Side-chain substitutions in an antibody Fv directed at cadherin-23

The target was a cadherin domain of human cadherin-23: SNASYEAAILENLALGTEIVRVQAYSIDNLNQITYRFNAYTSTQAKALFKIDAITGVITVQGLVDREKGDFYTLTVVADDGGPKVDSTVKVYITVLDENDNSPRF

The starting Fv was: VH: QVQLVQSGAEVKKPGASVKVSCKASGYTFTDFNINWVRQAPGQGLEWMGDIDAESGDTQYDKKFQGRVTMTRDTSISTAYMELSRLRSDDTAVYYCARLHFFRRGKPVEAVWGQGTTVTVSS VL: DIQMTQSPSFLSASVGDRVTITCRASQGILLNLAWYQQKPEKAPKRLIYAASKLESGVPSRFSGSGSGTEFTLTISSLQPEDFATYYCQQLSFSTTTFGQGTKLEIK

In the starting complex, heavy-chain Phe102 and Arg104 met target residues Glu6, Ala8, Tyr92 and Leu96. Light-chain Leu31 and Lys53 covered target Ile9, Leu10 and Leu96, while light-chain Phe93 lay against target Glu18 and Val20. All structures and binding effects were computed rather than measured, and may be mistaken.

Numbering runs sequentially along each chain, and residues without a chain label belong to the target. Each trial was built on and compared with the template, the best design so far.

1. Valine was placed at light-chain Thr96, which had no stable target contact. Its predicted effect on binding was essentially nil, and the template stood. Valine likewise made no lasting contact, which probably explains the indifference.

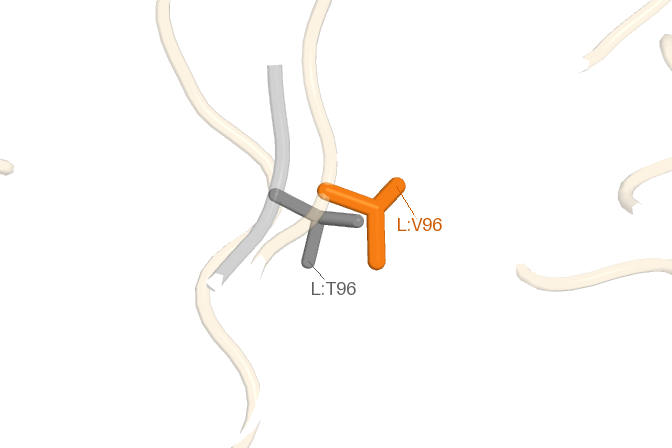
Valine in place of light-chain Thr96, with the old side chain gray and the new orange; target residues, elsewhere blue, are too distant to appear. Throughout, dashed lines are the polar contacts of just the one model drawn; a bond that most other predictions lack is treated as absent in the text.

2. Arginine replaced heavy-chain His100, which lacked a stable contact, and asparagine replaced light-chain Leu30, which grazed Ile9, Glu18, Ile19 and their neighbours. The pair rendered the modelled binder stickier and entered the template. The arginine formed a salt bridge with Glu6 and a hydrogen bond to Ser4, while the asparagine rested on Ile9 and bonded to the backbone of Glu18 and Ile19. Either set of polar contacts could have contributed.

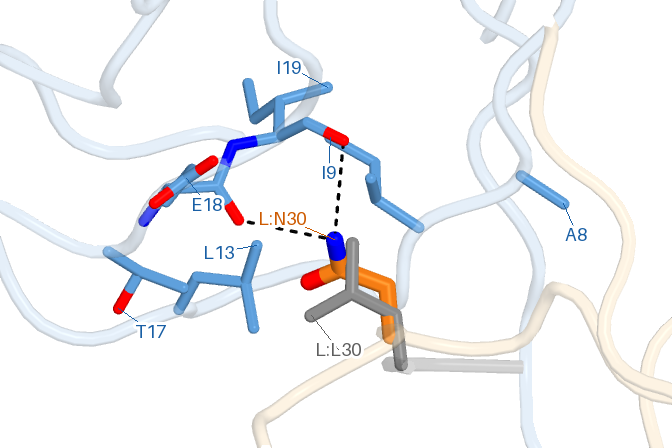
Asparagine in place of light-chain Leu30, beside Ile9, Glu18 and Ile19.

3. Methionine replaced heavy-chain Arg104, which lay on Tyr92 and bonded through its backbone to Glu6. Valine replaced light-chain Asn32, a partner of the Ala8 backbone, and asparagine and valine replaced light-chain Phe93 and Ser94, both near Tyr5. With these substitutions, predicted binding weakened. The Fv shifted, methionine settled on Phe71, and the old bonds to Glu6 and Ala8 disappeared, a plausible cost that could not be assigned to one substitution.

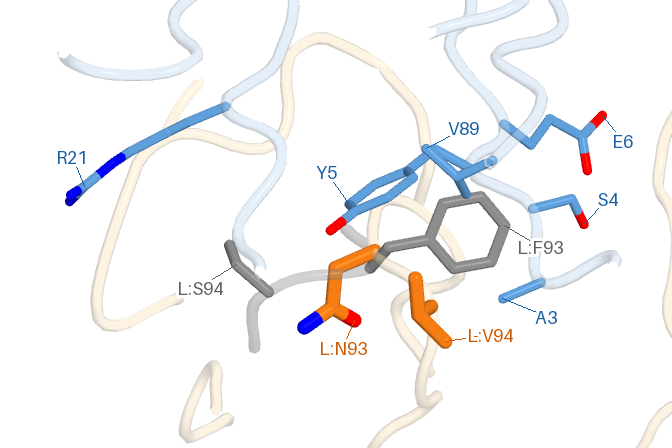
Asparagine and valine in place of light-chain Phe93 and Ser94, near Ala3 and Tyr5.

4. Tyrosine, threonine and leucine replaced heavy-chain Asp57, Arg100 and Arg103, and leucine replaced light-chain Asn30. The first and third only skimmed Ser1 and Glu6; the others held the polar contacts from trial 2. The variant did essentially nothing to predicted binding and was set aside. Those polar contacts vanished, but in a shifted pose the tyrosine met Ser1 and Tyr25 and its loop engaged Asn2 and Ala3, perhaps in compensation.

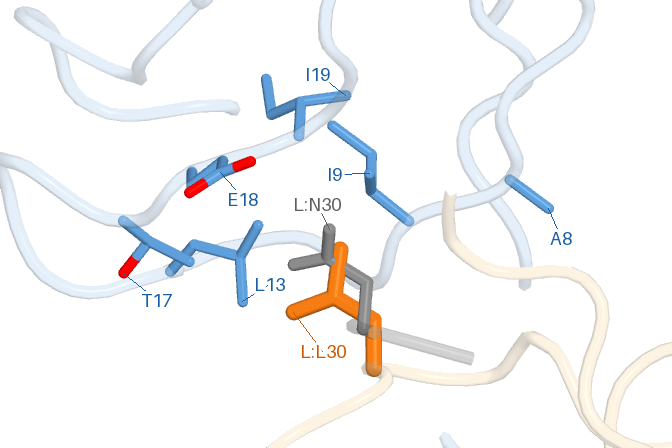
Leucine in place of light-chain Asn30, near Ile9, Glu18 and Ile19.

5. Aspartate was tried in place of heavy-chain Arg104, the partner of Glu6 and Tyr92. It left the binder less sticky in the prediction. The pose moved, and aspartate only brushed Phe71 and Tyr92. A short acidic side chain probably covered this aromatic surface poorly and may have been repelled by Glu6.

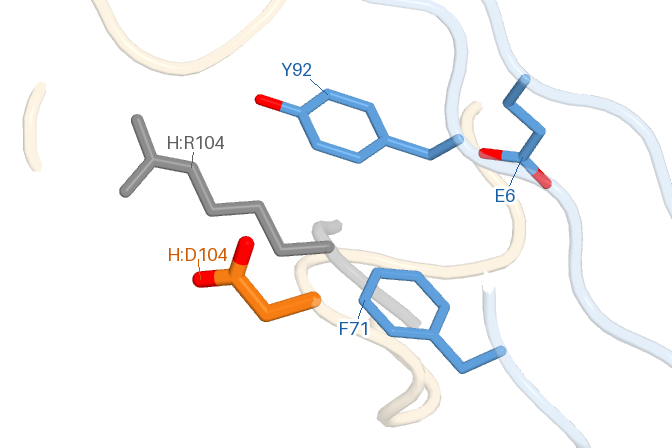
Aspartate in place of heavy-chain Arg104, with Glu6, Phe71 and Tyr92.

6. Tyrosine replaced light-chain Lys53, which leaned on Leu96. With tyrosine, computed binding weakened. The ring still touched Leu96, but hydrogen bonds elsewhere to Ser4, Ala8 and Ile19 were lost, suggesting that its bulk disturbed the wider fit.

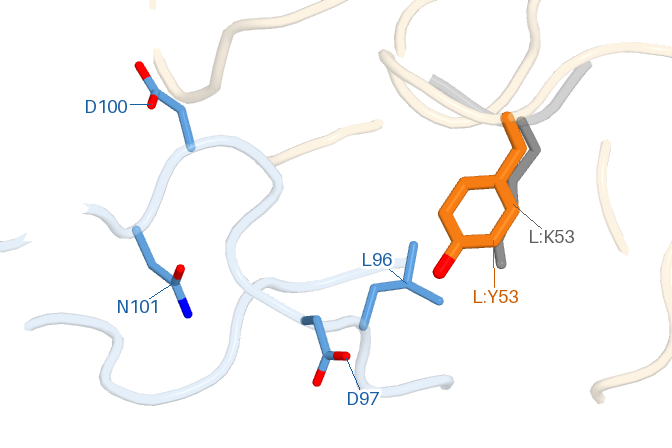
Tyrosine in place of light-chain Lys53, beside Leu96, Asp97 and Asp100.

7. Methionine and serine replaced heavy-chain Arg104, on Glu6 and Tyr92, and heavy-chain Gly105, loosely beside Phe71. Arginine and leucine replaced light-chain Leu31 and Lys53, both on Leu96, the former also spanning Ala8 to Leu10. The predicted effect was to reduce binding. The arginine preserved its predecessor's contacts, methionine and serine lay on Phe71, and leucine moved to Asp100, Asn101 and Ser102. Diminished contact with Glu6, Tyr92 and Leu96 may have been responsible.

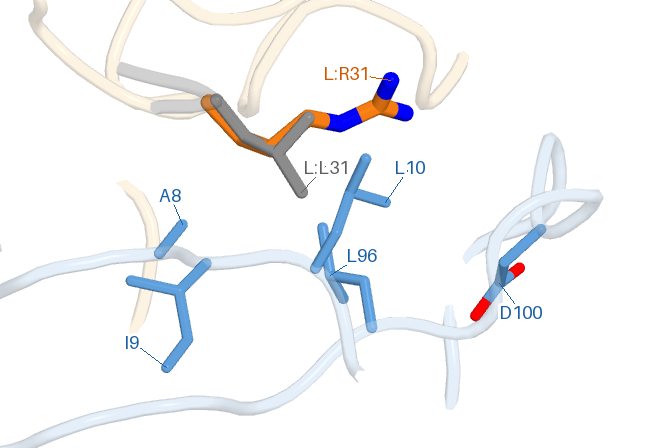
Arginine in place of light-chain Leu31, among Ala8, Ile9, Leu10 and Leu96.

8. Phenylalanine was tried in place of light-chain Asn32, which hydrogen-bonded to the Ala8 backbone. It rendered the modelled binder far less sticky. No reliable pose emerged, so contacts could not be read, but a large ring unable to form that bond may have crowded the strand.

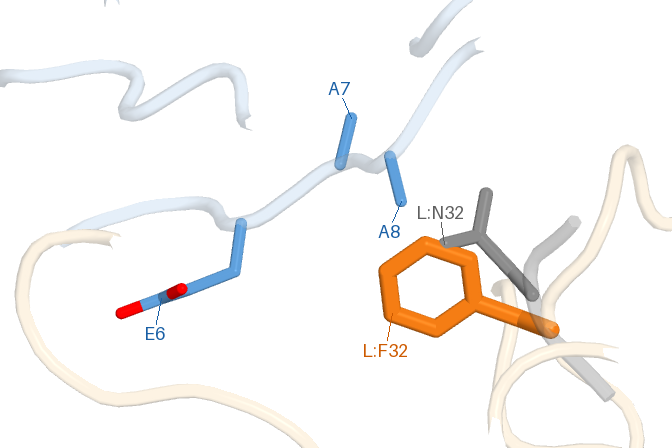
Phenylalanine in place of light-chain Asn32, with Glu6, Ala7 and Ala8.

9. Leucine alone replaced light-chain Asn30, which touched Ile9 and bonded to the Glu18 and Ile19 backbone. With leucine, predicted binding weakened. It lay against Ile19 but had no amide to offer the exposed backbone, implying that asparagine had contributed to the gain in trial 2.

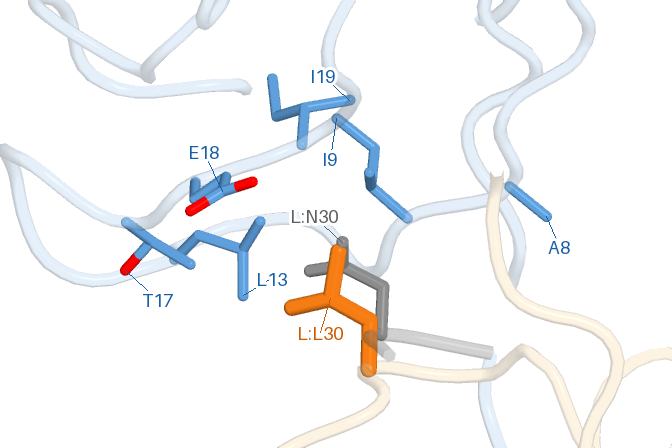
Leucine in place of light-chain Asn30, facing Ile9, Glu18 and Ile19.

10. Proline replaced light-chain Ser94, which grazed Tyr5. The variant slightly improved predicted binding and became the template. Proline only brushed Gln23, and light-chain Asn30 lost its bond to Ile19, so the contacts did not explain the gain. A stiffer loop is one possibility.

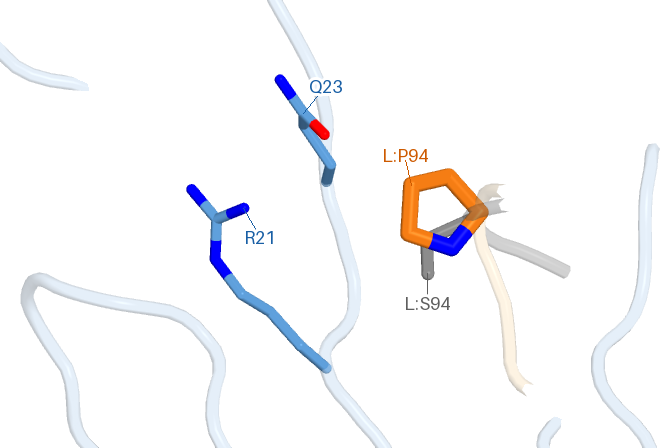
Proline in place of light-chain Ser94, near Arg21 and Gln23.

11. Leucine and histidine replaced heavy-chain Phe101 and Arg103, while histidine and glycine replaced light-chain Ser92 and Phe93. Only the last had a firm contact, with Tyr5. The modelled binder was neither more nor less sticky, and the template stood. In a shifted pose, the leucine backbone bonded to Glu6 and light-chain His92 engaged Glu18 through Arg21. Heavy-chain Arg104 released Glu6 and Tyr92, perhaps cancelling these gains.

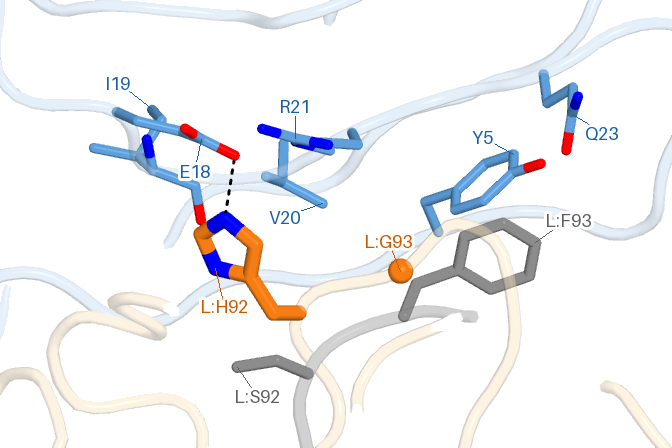
Histidine and glycine in place of light-chain Ser92 and Phe93, along Glu18 to Arg21.

12. Histidine in place of light-chain Ser92, which had no stable contact, was paired with glycine in place of light-chain Phe93, which rested on Tyr5. With just these two, predicted binding held steady, leaving the template unchanged. Glycine lost Tyr5 and histidine merely skimmed Glu18 and Ile19, so its closer fit in trial 11 apparently depended on the heavy-chain changes.

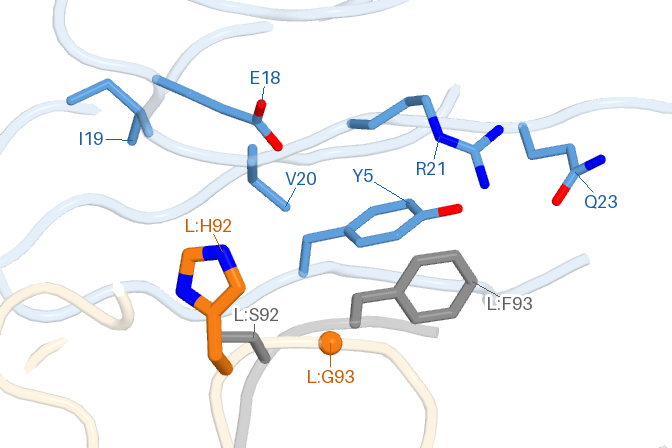
Histidine and glycine in place of light-chain Ser92 and Phe93, near Tyr5, Glu18 and Ile19.

13. Glycine alone replaced light-chain Phe93, the ring against Tyr5. Its computed effect was to reduce binding. Glycine made no lasting contact, and the missing aromatic packing was the likely cost. By comparison, light-chain His92 appeared to have offset this loss in trial 12.

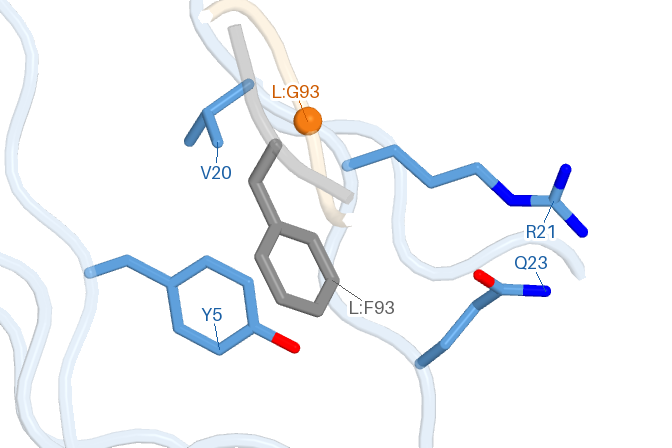
Glycine in place of light-chain Phe93, with Tyr5, Val20 and Arg21.

14. Leucine again replaced light-chain Asn30, now touching Ile9 and bonded to the Glu18 backbone. It made the binder less sticky in the prediction. Leucine settled on Ile19, the pose shifted, and light-chain Leu31 lost its backbone bond with Ala8. As in trial 9, a polar group seemed better suited here.

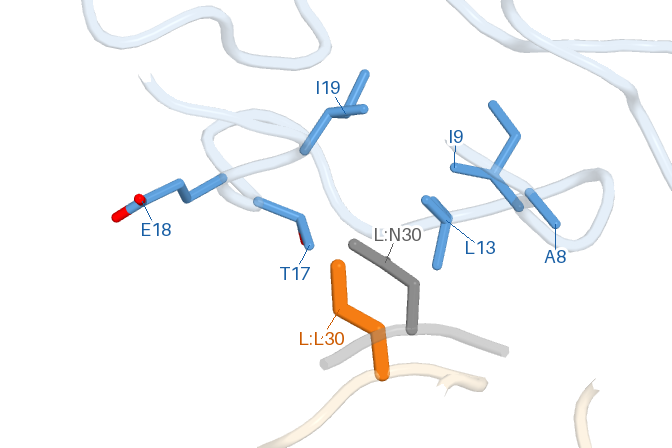
Leucine in place of light-chain Asn30, beside Ala8, Glu18 and Ile19.

15. Histidine and threonine replaced heavy-chain Asp52, near Asn2 and Ala3, and heavy-chain Glu54, bonded to Ser1. Tyrosine replaced heavy-chain Arg104, on Glu6 and Tyr92, and tryptophan replaced light-chain Ala50, which brushed Ala8 and Leu96. With all four, predicted binding weakened greatly. The Fv could not be placed reliably; the added rings may have crowded the interface, but no single cause was identifiable.

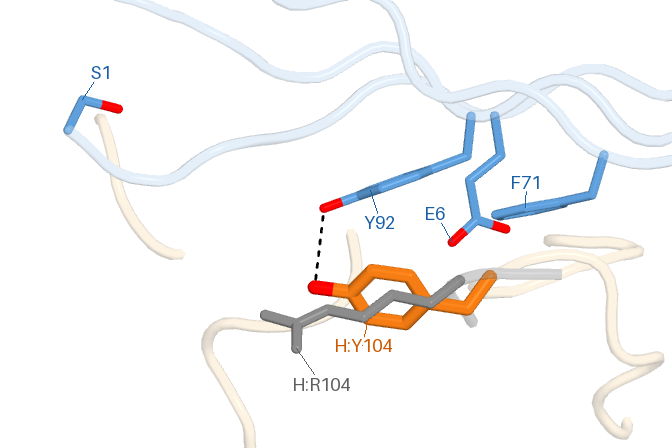
Tyrosine in place of heavy-chain Arg104, with Glu6, Phe71 and Tyr92.

16. Leucine replaced heavy-chain Phe101, and asparagine, histidine and glycine replaced light-chain Leu91, Ser92 and Phe93. Only the last had a stable partner, Tyr5. The set rendered the modelled binder slightly stickier and was carried forward. The pose shifted, the leucine backbone bonded to Glu6 as heavy-chain Arg104 let go, and histidine lay across Ile19 and Val20, bonding to Glu18 and the Arg21 backbone. Asparagine only grazed Glu6. Since similar contacts brought no gain in trial 11, the small advantage may have come from adding this asparagine or retaining heavy-chain Arg103.

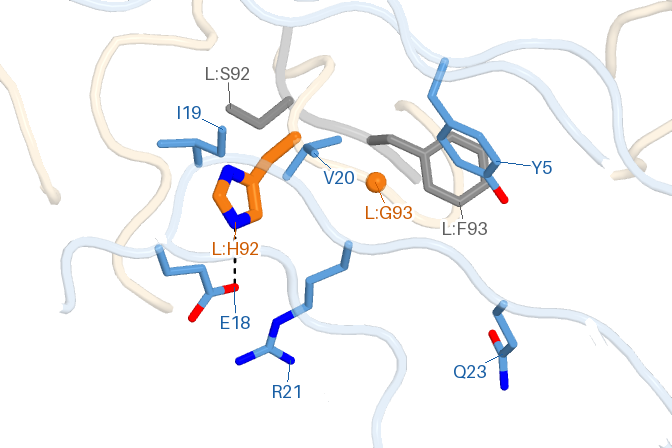
Histidine and glycine in place of light-chain Ser92 and Phe93, with Glu18, Ile19, Val20 and Arg21.

17. Proline and lysine replaced heavy-chain Ala53 and Glu109, neither in stable contact with the target. The variant did essentially nothing to predicted binding and was not retained. Neither new residue engaged the target, which probably made even the charge reversal tolerable.

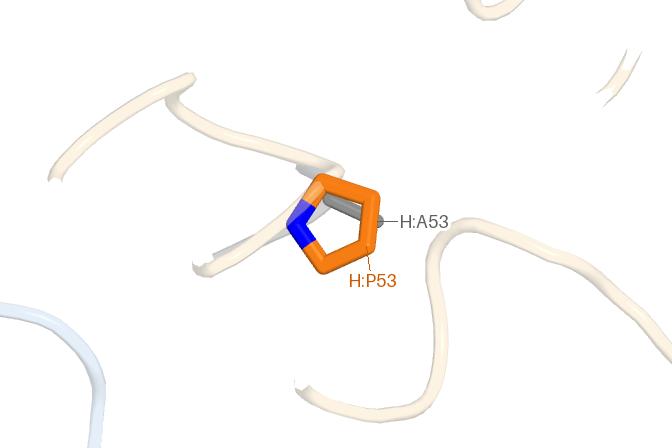
Proline in place of heavy-chain Ala53, with no target residue near enough to draw.

The best design was that of trial 16: VH: QVQLVQSGAEVKKPGASVKVSCKASGYTFTDFNINWVRQAPGQGLEWMGDIDAESGDTQYDKKFQGRVTMTRDTSISTAYMELSRLRSDDTAVYYCARLRLFRRGKPVEAVWGQGTTVTVSS VL: DIQMTQSPSFLSASVGDRVTITCRASQGINLNLAWYQQKPEKAPKRLIYAASKLESGVPSRFSGSGSGTEFTLTISSLQPEDFATYYCQQNHGPTTTFGQGTKLEIK

It carried heavy-chain Arg100 and Leu101 and light-chain Asn30, Asn91, His92, Gly93 and Pro94. It was predicted to bind far better than the starting Fv, although its interface was modelled with only moderate confidence.

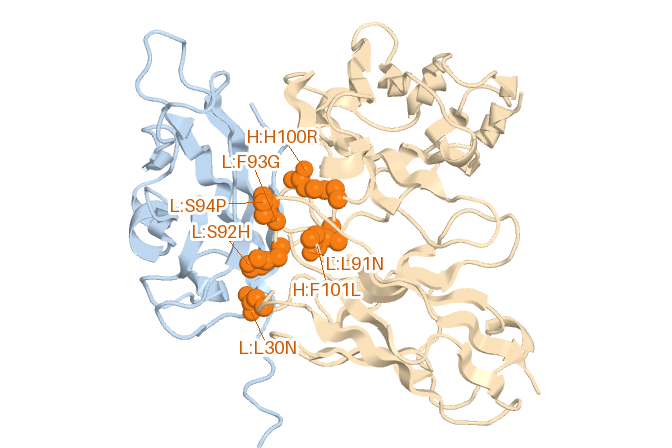
The final complex, with the target pale blue, the binder pale orange and side chains differing from the start as orange spheres.

The predictions favored a binder that combined hydrogen bonds along the target's strands with nonpolar cover around Leu96. Glu6 was met by a positive side chain, heavy-chain Arg100, and by the backbone of heavy-chain Leu101 and Phe102. The patch of Leu10, Thr94 and Leu96 took the heavy-chain Phe102 ring and the aliphatic portions of light-chain Leu31 and Lys53. Glu18 through Arg21 accepted a polar ring, light-chain His92, followed by glycine and proline, although the histidine and glycine helped only within a larger combination.

Small amides were favored at light-chain positions 30 and 32, though in the final pose only the latter kept a stable contact, with the Ile19 backbone. The predictions argued against leucine at light-chain position 30, aromatic rings at light-chain positions 32 and 53, and uncompensated removal of light-chain Phe93. They also favored retaining heavy-chain Arg104, which ended against Phe71: every variant replacing it fared worse, although only aspartate was tested alone.